# Engineering an antibody Fv against a bacterial AsnC/Lrp ligand-binding domain

The target, from a bacterial transcription regulator of the AsnC/Lrp family: MMSAYVLVQLGDVSGWSDVDELHHALHAVSGVKTVHLLAGPTDIMLYVEAADQMGLVNVVAAVRGLKGVRSTDTRIVMPM

The starting antibody Fv: VH: EVQLVESGGGLVKPGGSLKLSCAASGFIFSILFMSWVRQTPEKRLEWVAMIWPNGSRTYYPDSVKGRFTISRDNAKNTLYLQMSSLRSEDTAMYYCARLQREYSLDYWGQGTLVTVSA VL: DIQMTQSPASQSASLGESVTITCLASQTIRSWLAWYQQKPGKSPQLLIYAASNLADGVPSRFSGSGSGTKFSFKISSLQAEDFVSYYCQQHSSYPETFGGGTKLEIK

Structure prediction before any mutation:
Amino acid sequence: MMSAYVLVQLGDVSGWSDVDELHHALHAVSGVKTVHLLAGPTDIMLYVEAADQMGLVNVVAAVRGLKGVRSTDTRIVMPM
Amino acid sequence: EVQLVESGGGLVKPGGSLKLSCAASGFIFSILFMSWVRQTPEKRLEWVAMIWPNGSRTYYPDSVKGRFTISRDNAKNTLYLQMSSLRSEDTAMYYCARLQREYSLDYWGQGTLVTVSA
Amino acid sequence: DIQMTQSPASQSASLGESVTITCLASQTIRSWLAWYQQKPGKSPQLLIYAASNLADGVPSRFSGSGSGTKFSFKISSLQAEDFVSYYCQQHSSYPETFGGGTKLEIK
């Protein structure tokens, strides 16, 4: 089990409906557990889980492919 | 209690500039989206600007884009609207408003009057 | 831009009656519509958000309905303080446009 926080920057948006559509689309990505709109400087923070490293790569790739995502930054959770 | 108090309105000639201020209190200003909305003498309501909580994103209708700049100072709990190249059609009561309740404008200030005439 | 066509522009009614105000959007706004009340000399106040939800402290005689492009706002059992102006606003897409308003007058 691997987990990460994925910091998402929004692309161009034309209204609140675009933000809402992305929010729903992010929740629909397998492995995305939480989706939060932030006050900034990061626009959206995801918590994601995957079975292994390839699974995490696939989750991030699916997120990056969504309309309205400009960029992502993955912060892998280290075991303590 | 929530308060939004606009100031800086007045009489200005076409082509002139004004800077409006909106002092906020009674809520956590730094985490809320804020807007300026104006009401014309004909009582039409027009959205004129919106800003994200940290100031990172701003939005304008084409009618004011390039002439108006919304900004905020979260340390001072203050919202601003810098207006330049003013036209007679910019004559209106200018309200600041906060976005809550599914991004609707759930609280409005009392407004500040801007009159643009030769 | 999304145009909001609000009707009627004015309406006369008596105390205790019900009235309905309509807003039509030029394209779908799903449920991203708010209703505001404006008393003379005052700023607008939020009554209804997300098409049908009452804002805090708003009397239950106010209601909203609709989705897509057609929205209705109803006041049941009109009170004296209700004879003021009402506006709809879409916030689906920028610019977030308002309807032209409805002035409600006592007969």
């Amino acid at each position: 089990m691997m987990s990460a926080y994925v910091l998402v920057q929004l692309g161009d948006v034309s209204g609140w409906s675009d933000v809402d559509e992305l929010h729903h689309a992010l929740h629909a990505v397998s492995g995305v557990k939480t989706v939060h709109l932030l006050a900034g400087p990061t626009d959206i923070m995801l918590y994601v889980e995957a079975a292994d490293q390839m699974g995490l790569v696939n989750v991030v790739a699916a997120v990056r492919g969504l309309k309205g995502v400009r960029s992502t930054d993955t912060r892998i959770v280290m075991p303590m | 209690e929530v308060q939004l108090v606009e100031s800086g309105g007045g009489l200005v000639k076409p082509g002139g500039s004004l800077k409006l201020s909106c002092a906020a209190s009674g809520f956590i200003f730094s985490i809320l989206f804020m807007s300026w909305v104006r009401q014309t003498p004909e009582k039409r309501l027009e959205w004129v600007a919106m800003i994200w909580p940290n100031g990172s994103r701003t939005y304008y209708p084409d009618s004011v884009k390039g002439r108006f700049t919304i900004s905020r100072d979260n340390a001072k709990n203050t919202l601003y609207l810098q207006m330049s190249s003013l036209r007679s059609e910019d004559t209106a009561m200018y309200y600041c408003a906060r976005l809550q309740r599914e991004y609707s404008l759930d609280y409005w200030g009392q407004g500040t009057l801007v009159t643009v005439s030769a | 831009d999304i145009q909001m066509t609000q009707s009627p522009a004015s309406q006369s009614a008596s105390l205790g009656e019900s009235v309905t105000i309509t807003c039509l959007a030029s394209q779908t706004i799903r449920s991203w519509l708010a209703w505001y009340q404006q008393k003379p000399g005052k700023s607008p106040q939020l009554l209804i958000y997300a098409a049908s939800n009452l804002a805090d402290g708003v009397p239950s005689r106010f209601s909203g309905s609709g989705s897509g492009t057609k929205f209705s706002f109803k006041i049941s059992s009109l009170q004296a303080e209700d004879f003021v102006s009402y506006y709809c606003q879409q916030h689906s897409s920028y610019p977030e446009t308002f309807g032209g308003g409805t002035k409600l007058e006592i007969k």

The starting Fv surrounded target Trp16 with heavy-chain Phe33, Met50, Leu99 and Tyr103 and light-chain Trp32 and Glu96. CDR-L3 bound the backbone of target Ser14, Trp16 and Ser17, while CDR-H2 covered target Leu10, Leu37, Ala39 and Asp43.

All structures and outcomes here are computed predictions, and none was checked by experiment. Residues are numbered sequentially along each chain. Each step modified the best design so far, called the template, and was compared with it.

## Step 1: heavy-chain Tyr103→Phe, light-chain Ser92→Leu

The Phe103/Leu92 variant behaved in the model as a compromised binder and was dropped. Heavy-chain Tyr103 had rested on target Trp16, and light-chain Ser92 had hydrogen-bonded to target Trp16 and Ser17. Both changes removed a hydroxyl, but no reliable complex emerged to show which mattered.

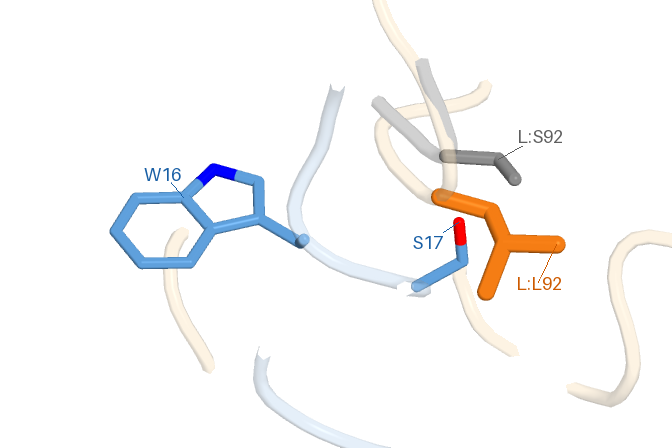
Light-chain Ser92→Leu near target Trp16 and Ser17, with the old side chain gray, the new one orange and target residues blue. These views use one predicted model apiece and draw its polar contacts as dashes; some don't hold up in repeat predictions, and the text doesn't count them.

## Step 2: heavy-chain Pro53→Arg and Tyr103→Phe, light-chain Arg30→Tyr

Benchmarked against the template, this variant ranked far lower for predicted binding and was discarded. Heavy-chain Pro53 had lain against target Ala39, and light-chain Arg30 had paired with target Asp20. Losing a rigid proline, a hydroxyl or that salt bridge could each have contributed, but the binding geometry was unresolved.

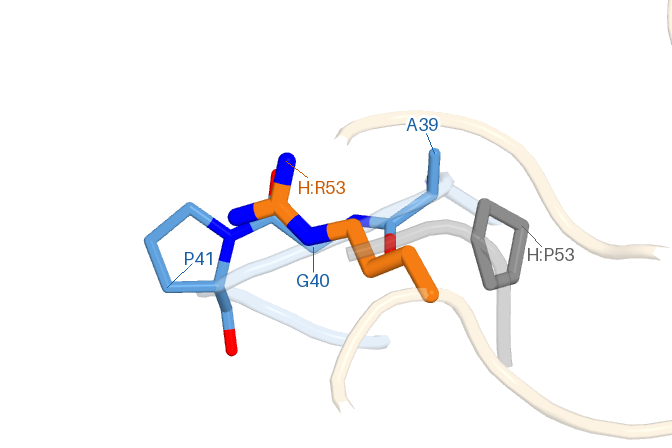
Heavy-chain Pro53→Arg near target Ala39, Gly40 and Pro41.

## Step 3: heavy-chain Trp52→Lys and Tyr103→Val, light-chain Tyr94→Ser

The Lys52/Val103/Ser94 binder was predicted to be a much weaker hit and was not kept. Heavy-chain Trp52 had covered target Leu10, Leu37 and Asp43, and light-chain Tyr94 had lain along target Ser14 and Gly15. Removing three aromatic side chains probably stripped away too much packing surface, although no dependable model showed this.

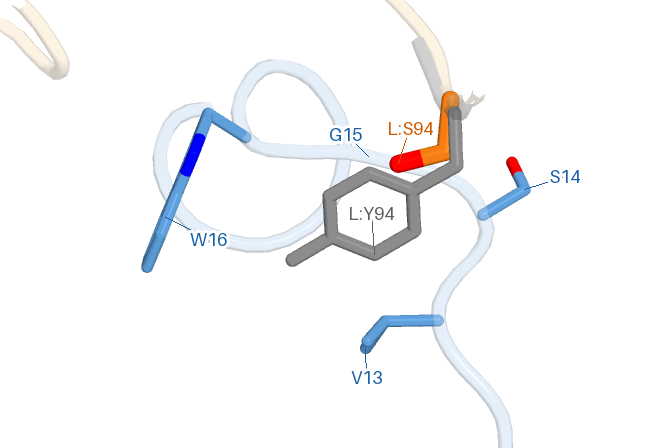
Light-chain Tyr94→Ser, overlaid on the template's pose, near target Val13 to Trp16.

## Step 4: heavy-chain Arg57→His and Tyr59→Leu

In the model, this variant seemed to bind less strongly than the template, which was retained. Heavy-chain Arg57 had bonded to the backbone of target Leu10 and Gly11 and paired with target Asp43, despite lying near target Arg70. Heavy-chain Tyr59 had touched target Val13. The new placement was uncertain, but a shorter, mostly neutral histidine would struggle to replace arginine's bonds.

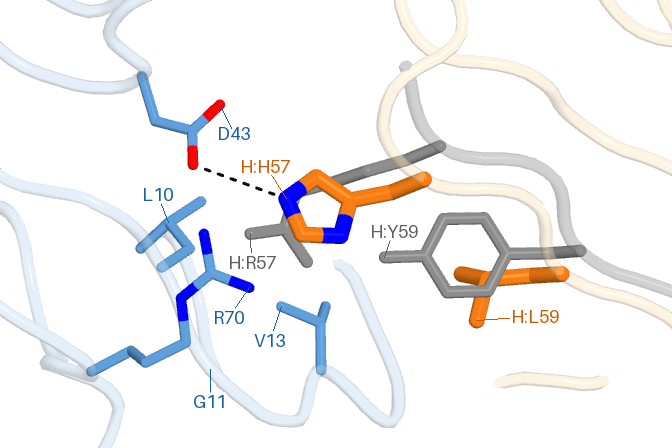
Heavy-chain Arg57→His and Tyr59→Leu near target Leu10, Gly11, Val13, Asp43 and Arg70.

## Step 5: heavy-chain Ser30→Arg and Phe33→Leu

Per the model, these changes probably did not alter affinity, and neither was adopted. Heavy-chain position 30 only grazed target Ala39 with either residue. Heavy-chain Leu33 met target Trp16 as phenylalanine had, suggesting that an aliphatic group could serve there. Nearby, heavy-chain Trp52 gained contact with that tryptophan while heavy-chain Leu99 lost it.

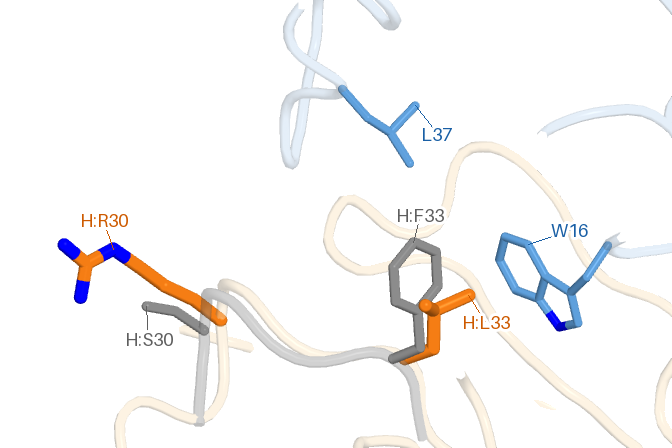
Heavy-chain Phe33→Leu and Ser30→Arg with target Trp16 and Leu37.

## Step 6: heavy-chain Trp52→Phe and Leu105→Pro, light-chain Arg30→Lys

The calculations indicated that these changes disfavored complex formation, so the template stood. Phenylalanine offered less surface than heavy-chain Trp52, and lysine kept the charge of light-chain Arg30 but shortened its reach. Heavy-chain Leu105 had made no lasting target contact, though proline might distort CDR-H3. Without a trustworthy structure, the cause remained open.

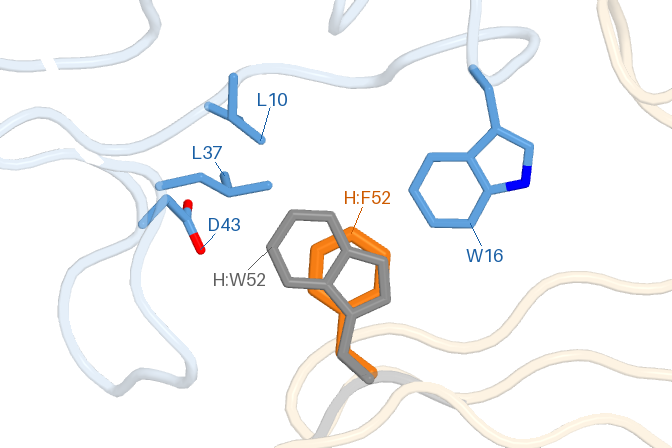
Heavy-chain Trp52→Phe near target Leu10, Trp16, Leu37 and Asp43.

## Step 7: heavy-chain Ile28→Thr and Gln100→Thr, light-chain Tyr94→Phe

The Thr28/Thr100/Phe94 variant behaved in the model as an improved binder and became the template. Light-chain Phe94 preserved the backbone bond to target Ser14 and the packing on target Ser14 and Gly15, and also reached target Trp16. Neither heavy-chain position engaged the target, so the added nonpolar contact was a plausible but unproven explanation. Heavy-chain Trp52 left target Asp43, and light-chain Ser92 lost one bond to target Ser17.

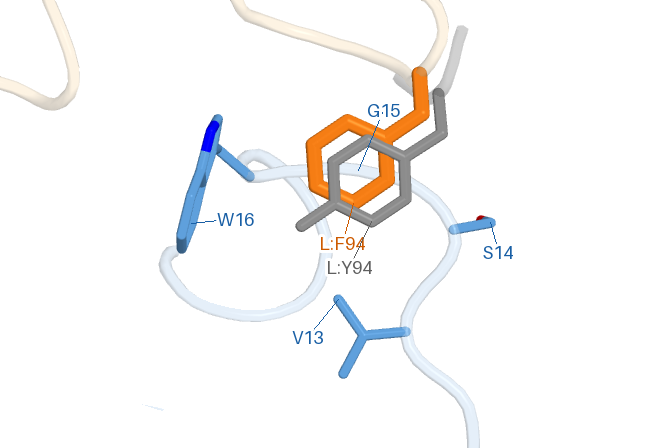
Light-chain Tyr94→Phe near target Val13 to Trp16.

## Step 8: heavy-chain Leu32→Ser and Arg101→Ser

Against the template, the double-serine variant ranked about equally for predicted binding and was not carried forward. Neither position held a stable target contact before or after, consistent with their tolerating a small polar residue.

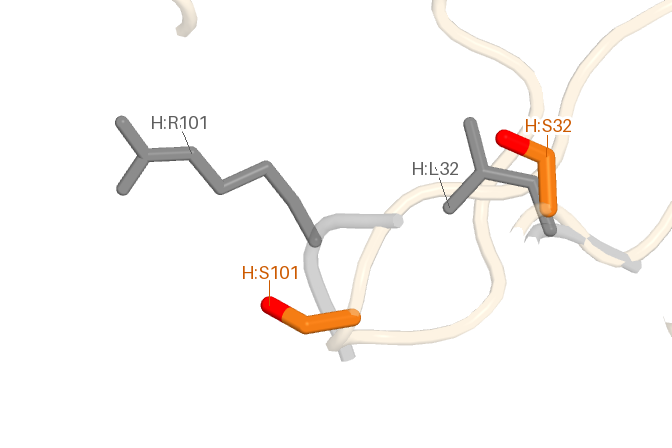
Heavy-chain Leu32→Ser and Arg101→Ser, with no target residue close enough to draw.

## Step 9: heavy-chain Ile31→Leu, light-chain Ser92→Gly and Ser93→Arg

The Leu31/Gly92/Arg93 binder was a comparable hit in the model, leaving the template unchanged. Heavy-chain Leu31 loosened isoleucine's contact with target Ala39. Light-chain Gly92 kept the bonds to target Trp16 and Ser17, which ran through its backbone. Light-chain Arg93 brushed target Ser14 and Gly15 as serine had, and extended toward target Ser17 and Asp18 without bonding.

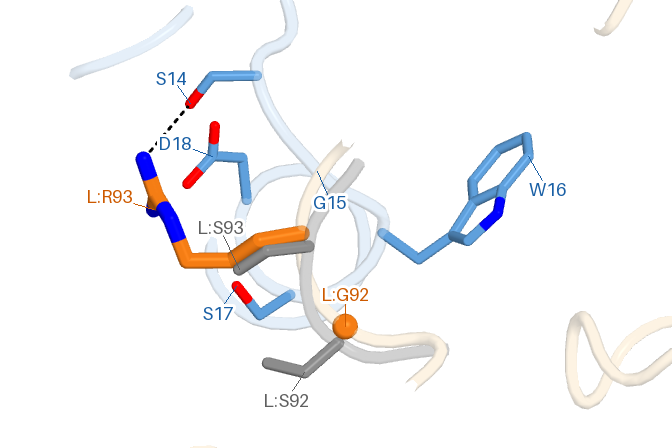
Light-chain Ser92→Gly and Ser93→Arg near target Ser14 to Asp18.

## Step 10: heavy-chain Arg57→Asp, light-chain Arg30→Lys and Phe94→Tyr

This variant appeared, by prediction, to bind far less strongly and was set aside. It could not be placed reliably on the target. Light-chain Tyr94 had been accommodated in the starting design, and light-chain Lys30 conserved charge. The likeliest culprit was heavy-chain Asp57, which put a negative charge where arginine had paired with target Asp43.

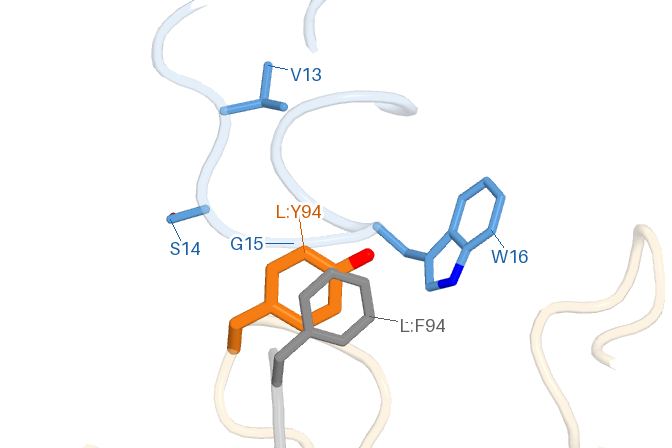
Light-chain Phe94→Tyr near target Val13 to Trp16.

## Step 11: heavy-chain Leu99→Thr and Arg101→Ser, light-chain Trp32→Tyr

According to the model, these changes probably boosted affinity, and all three entered the template. Light-chain Trp32 had pressed against target Trp16 and Asp20. Tyrosine instead lay on target Ser17 and Asp20 and hydrogen-bonded to the latter, a pairing well suited to its hydroxyl and a possible source of the gain. Heavy-chain Thr99 maintained contact with target Trp16, while heavy-chain Ser101 stayed clear of the target.

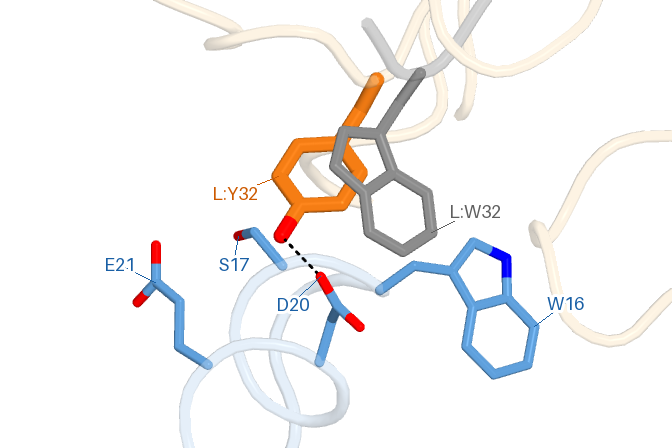
Light-chain Trp32→Tyr near target Trp16, Ser17, Asp20 and Glu21.

## Step 12: heavy-chain Tyr103→His, light-chain Ser92→Ile

The calculations indicated that this pair favored complex formation, and both changes were kept. Heavy-chain His103 retained tyrosine's packing on target Trp16 and Asp20 and added a hydrogen bond to the aspartate, which a ring NH can donate. Light-chain Ile92 kept the backbone bonds and exchanged serine's side-chain bond to target Ser17 for packing. Light-chain Tyr32 also gained contact with target Trp16. Either change could have driven the improvement.

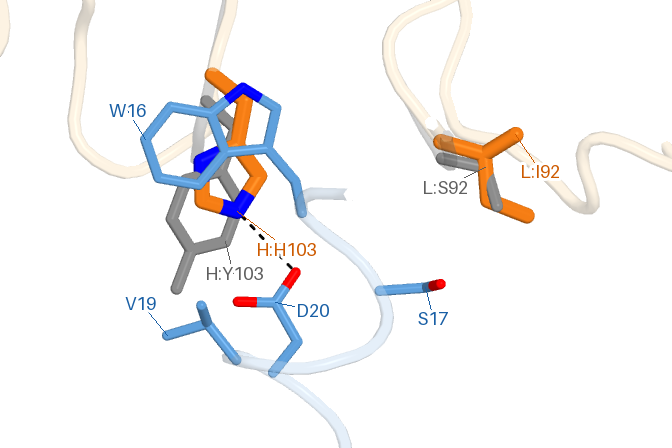
Light-chain Ser92→Ile and heavy-chain Tyr103→His near target Trp16, Ser17, Val19 and Asp20.

## Step 13: heavy-chain Pro53→Leu, light-chain Tyr32→Phe

The Leu53/Phe32 variant behaved in the model as a severely compromised binder and was dropped. Light-chain Phe32 preserved the ring contacts but could not hydrogen-bond to target Asp20. Heavy-chain Leu53 still met target Ala39, and heavy-chain Trp52 gained contact with target Leu10. The missing bond was the visible loss, though replacing proline may also have loosened CDR-H2.

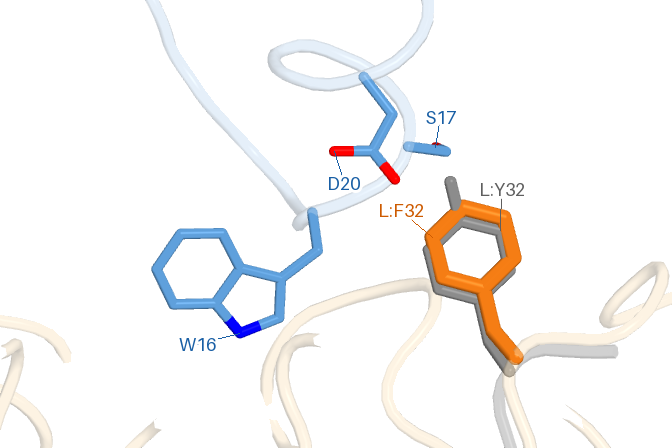
Light-chain Tyr32→Phe near target Trp16, Ser17 and Asp20.

## Step 14: light-chain Tyr32→Lys and His91→Asp

Relative to the template, this variant ranked far lower for predicted binding and was discarded. Light-chain Lys32 formed a salt bridge with target Asp20 but surrendered the ring's packing on target Trp16, Ser17 and Asp20. Light-chain Asp91, like histidine, only skimmed target Trp16, but its charge may have been unwelcome beside this acidic helix.

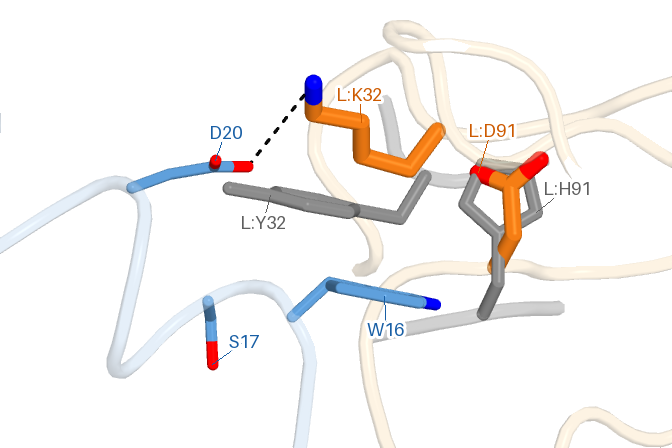
Light-chain Tyr32→Lys and His91→Asp near target Trp16, Ser17 and Asp20.

## Step 15: heavy-chain Leu32→Ser, light-chain Ser93→Arg

The Ser32/Arg93 binder was predicted to be a stronger hit and became the template. Where serine had made only glancing contact, light-chain Arg93 hydrogen-bonded to target Ser14 and Ser17 and formed a salt bridge with target Asp18. Heavy-chain Ser32 made no lasting contact, so arginine was the likelier contributor. It had formed none of these bonds in step 9, suggesting that it depended on its neighbors, perhaps light-chain Ile92 in place of glycine.

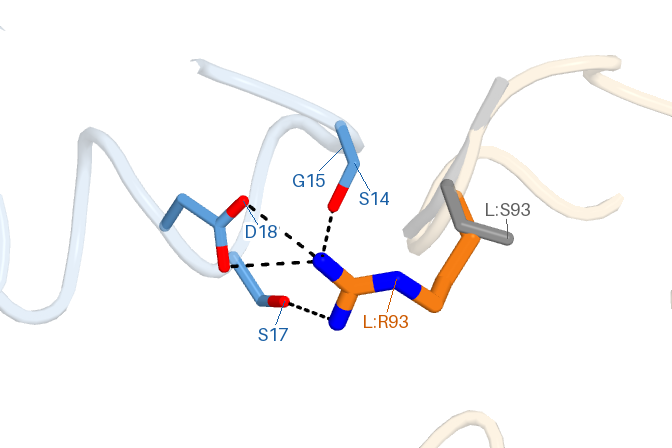
Light-chain Ser93→Arg near target Ser14, Gly15, Ser17 and Asp18.

## Step 16: heavy-chain Arg57→Gly, light-chain Glu96→Asn

In the model, this variant seemed to bind much less strongly, and it was not kept. Glycine removed the heavy-chain side chain that held target Leu10, Gly11 and Asp43. Asparagine shortened and neutralized the light-chain residue that hydrogen-bonded to target Trp16. No convincing complex was obtained, and the two effects could not be separated.

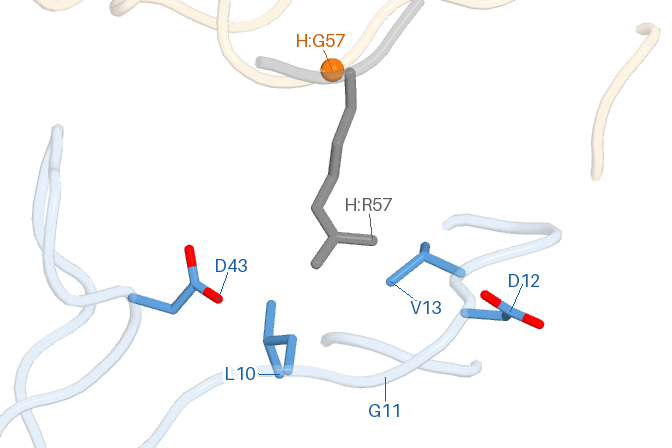
Heavy-chain Arg57→Gly, overlaid on the template's pose, near target Leu10 to Val13 and Asp43.

## Step 17: heavy-chain Ser30→Ala, light-chain Tyr32→Arg and Ile92→Val

Per the model, these changes probably lowered affinity, so the template stood. Light-chain Arg32, like lysine earlier, traded ring packing for a salt bridge with target Asp20. Light-chain Val92 kept its backbone bonds but no longer nestled against target Ser17. Heavy-chain Ala30 lost a marginal contact with target Ala39, and heavy-chain His103 stopped packing against target Asp20. The new charge pair apparently did not repay these losses.

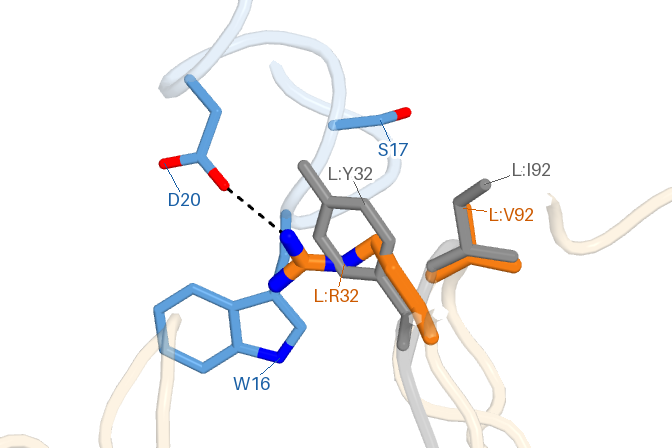
Light-chain Ile92→Val and Tyr32→Arg near target Trp16, Ser17 and Asp20.

## The resulting design

The best design combined steps 7, 11, 12 and 15, and its predicted binding far exceeded that of the starting Fv: VH: EVQLVESGGGLVKPGGSLKLSCAASGFTFSISFMSWVRQTPEKRLEWVAMIWPNGSRTYYPDSVKGRFTISRDNAKNTLYLQMSSLRSEDTAMYYCARTTSEHSLDYWGQGTLVTVSA VL: DIQMTQSPASQSASLGESVTITCLASQTIRSYLAWYQQKPGKSPQLLIYAASNLADGVPSRFSGSGSGTKFSFKISSLQAEDFVSYYCQQHIRFPETFGGGTKLEIK

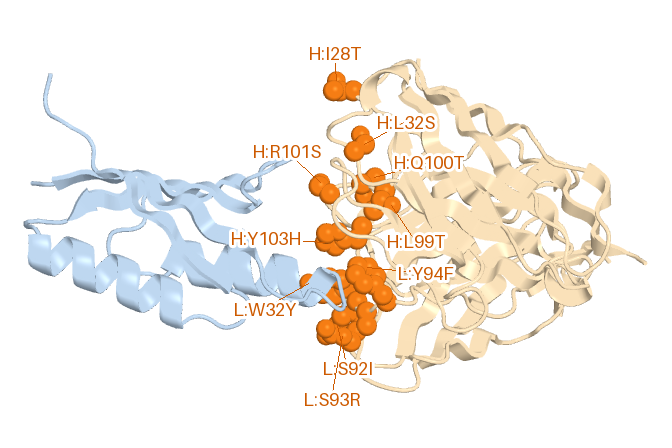
The final complex, with the target pale blue, the binder pale orange and side chains that differ from the start as orange spheres.

## What the target wants from a binder

The predictions favored enclosing target Trp16 with mostly aromatic and nonpolar side chains: heavy-chain Phe33, Met50, Trp52, Thr99 and His103, and light-chain Tyr32 and Phe94. Light-chain Glu96 supplied its hydrogen bond, while the backbone of light-chain positions 92 and 94 held the surrounding target segment, with Ile92 adding packing on target Ser17.

At target Asp20, the models preferred rings that both pack and donate a hydrogen bond, namely light-chain Tyr32 and heavy-chain His103. Arginines suited the other acids: heavy-chain Arg57 paired with target Asp43, light-chain Arg93 with target Asp18, and light-chain Arg30, in the final model, with target Glu21.

The predictions argued against replacing heavy-chain Trp52, Pro53 or Arg57, and against giving up either the ring or the hydroxyl of light-chain Tyr32. Every such variant fared worse, although each also carried other changes.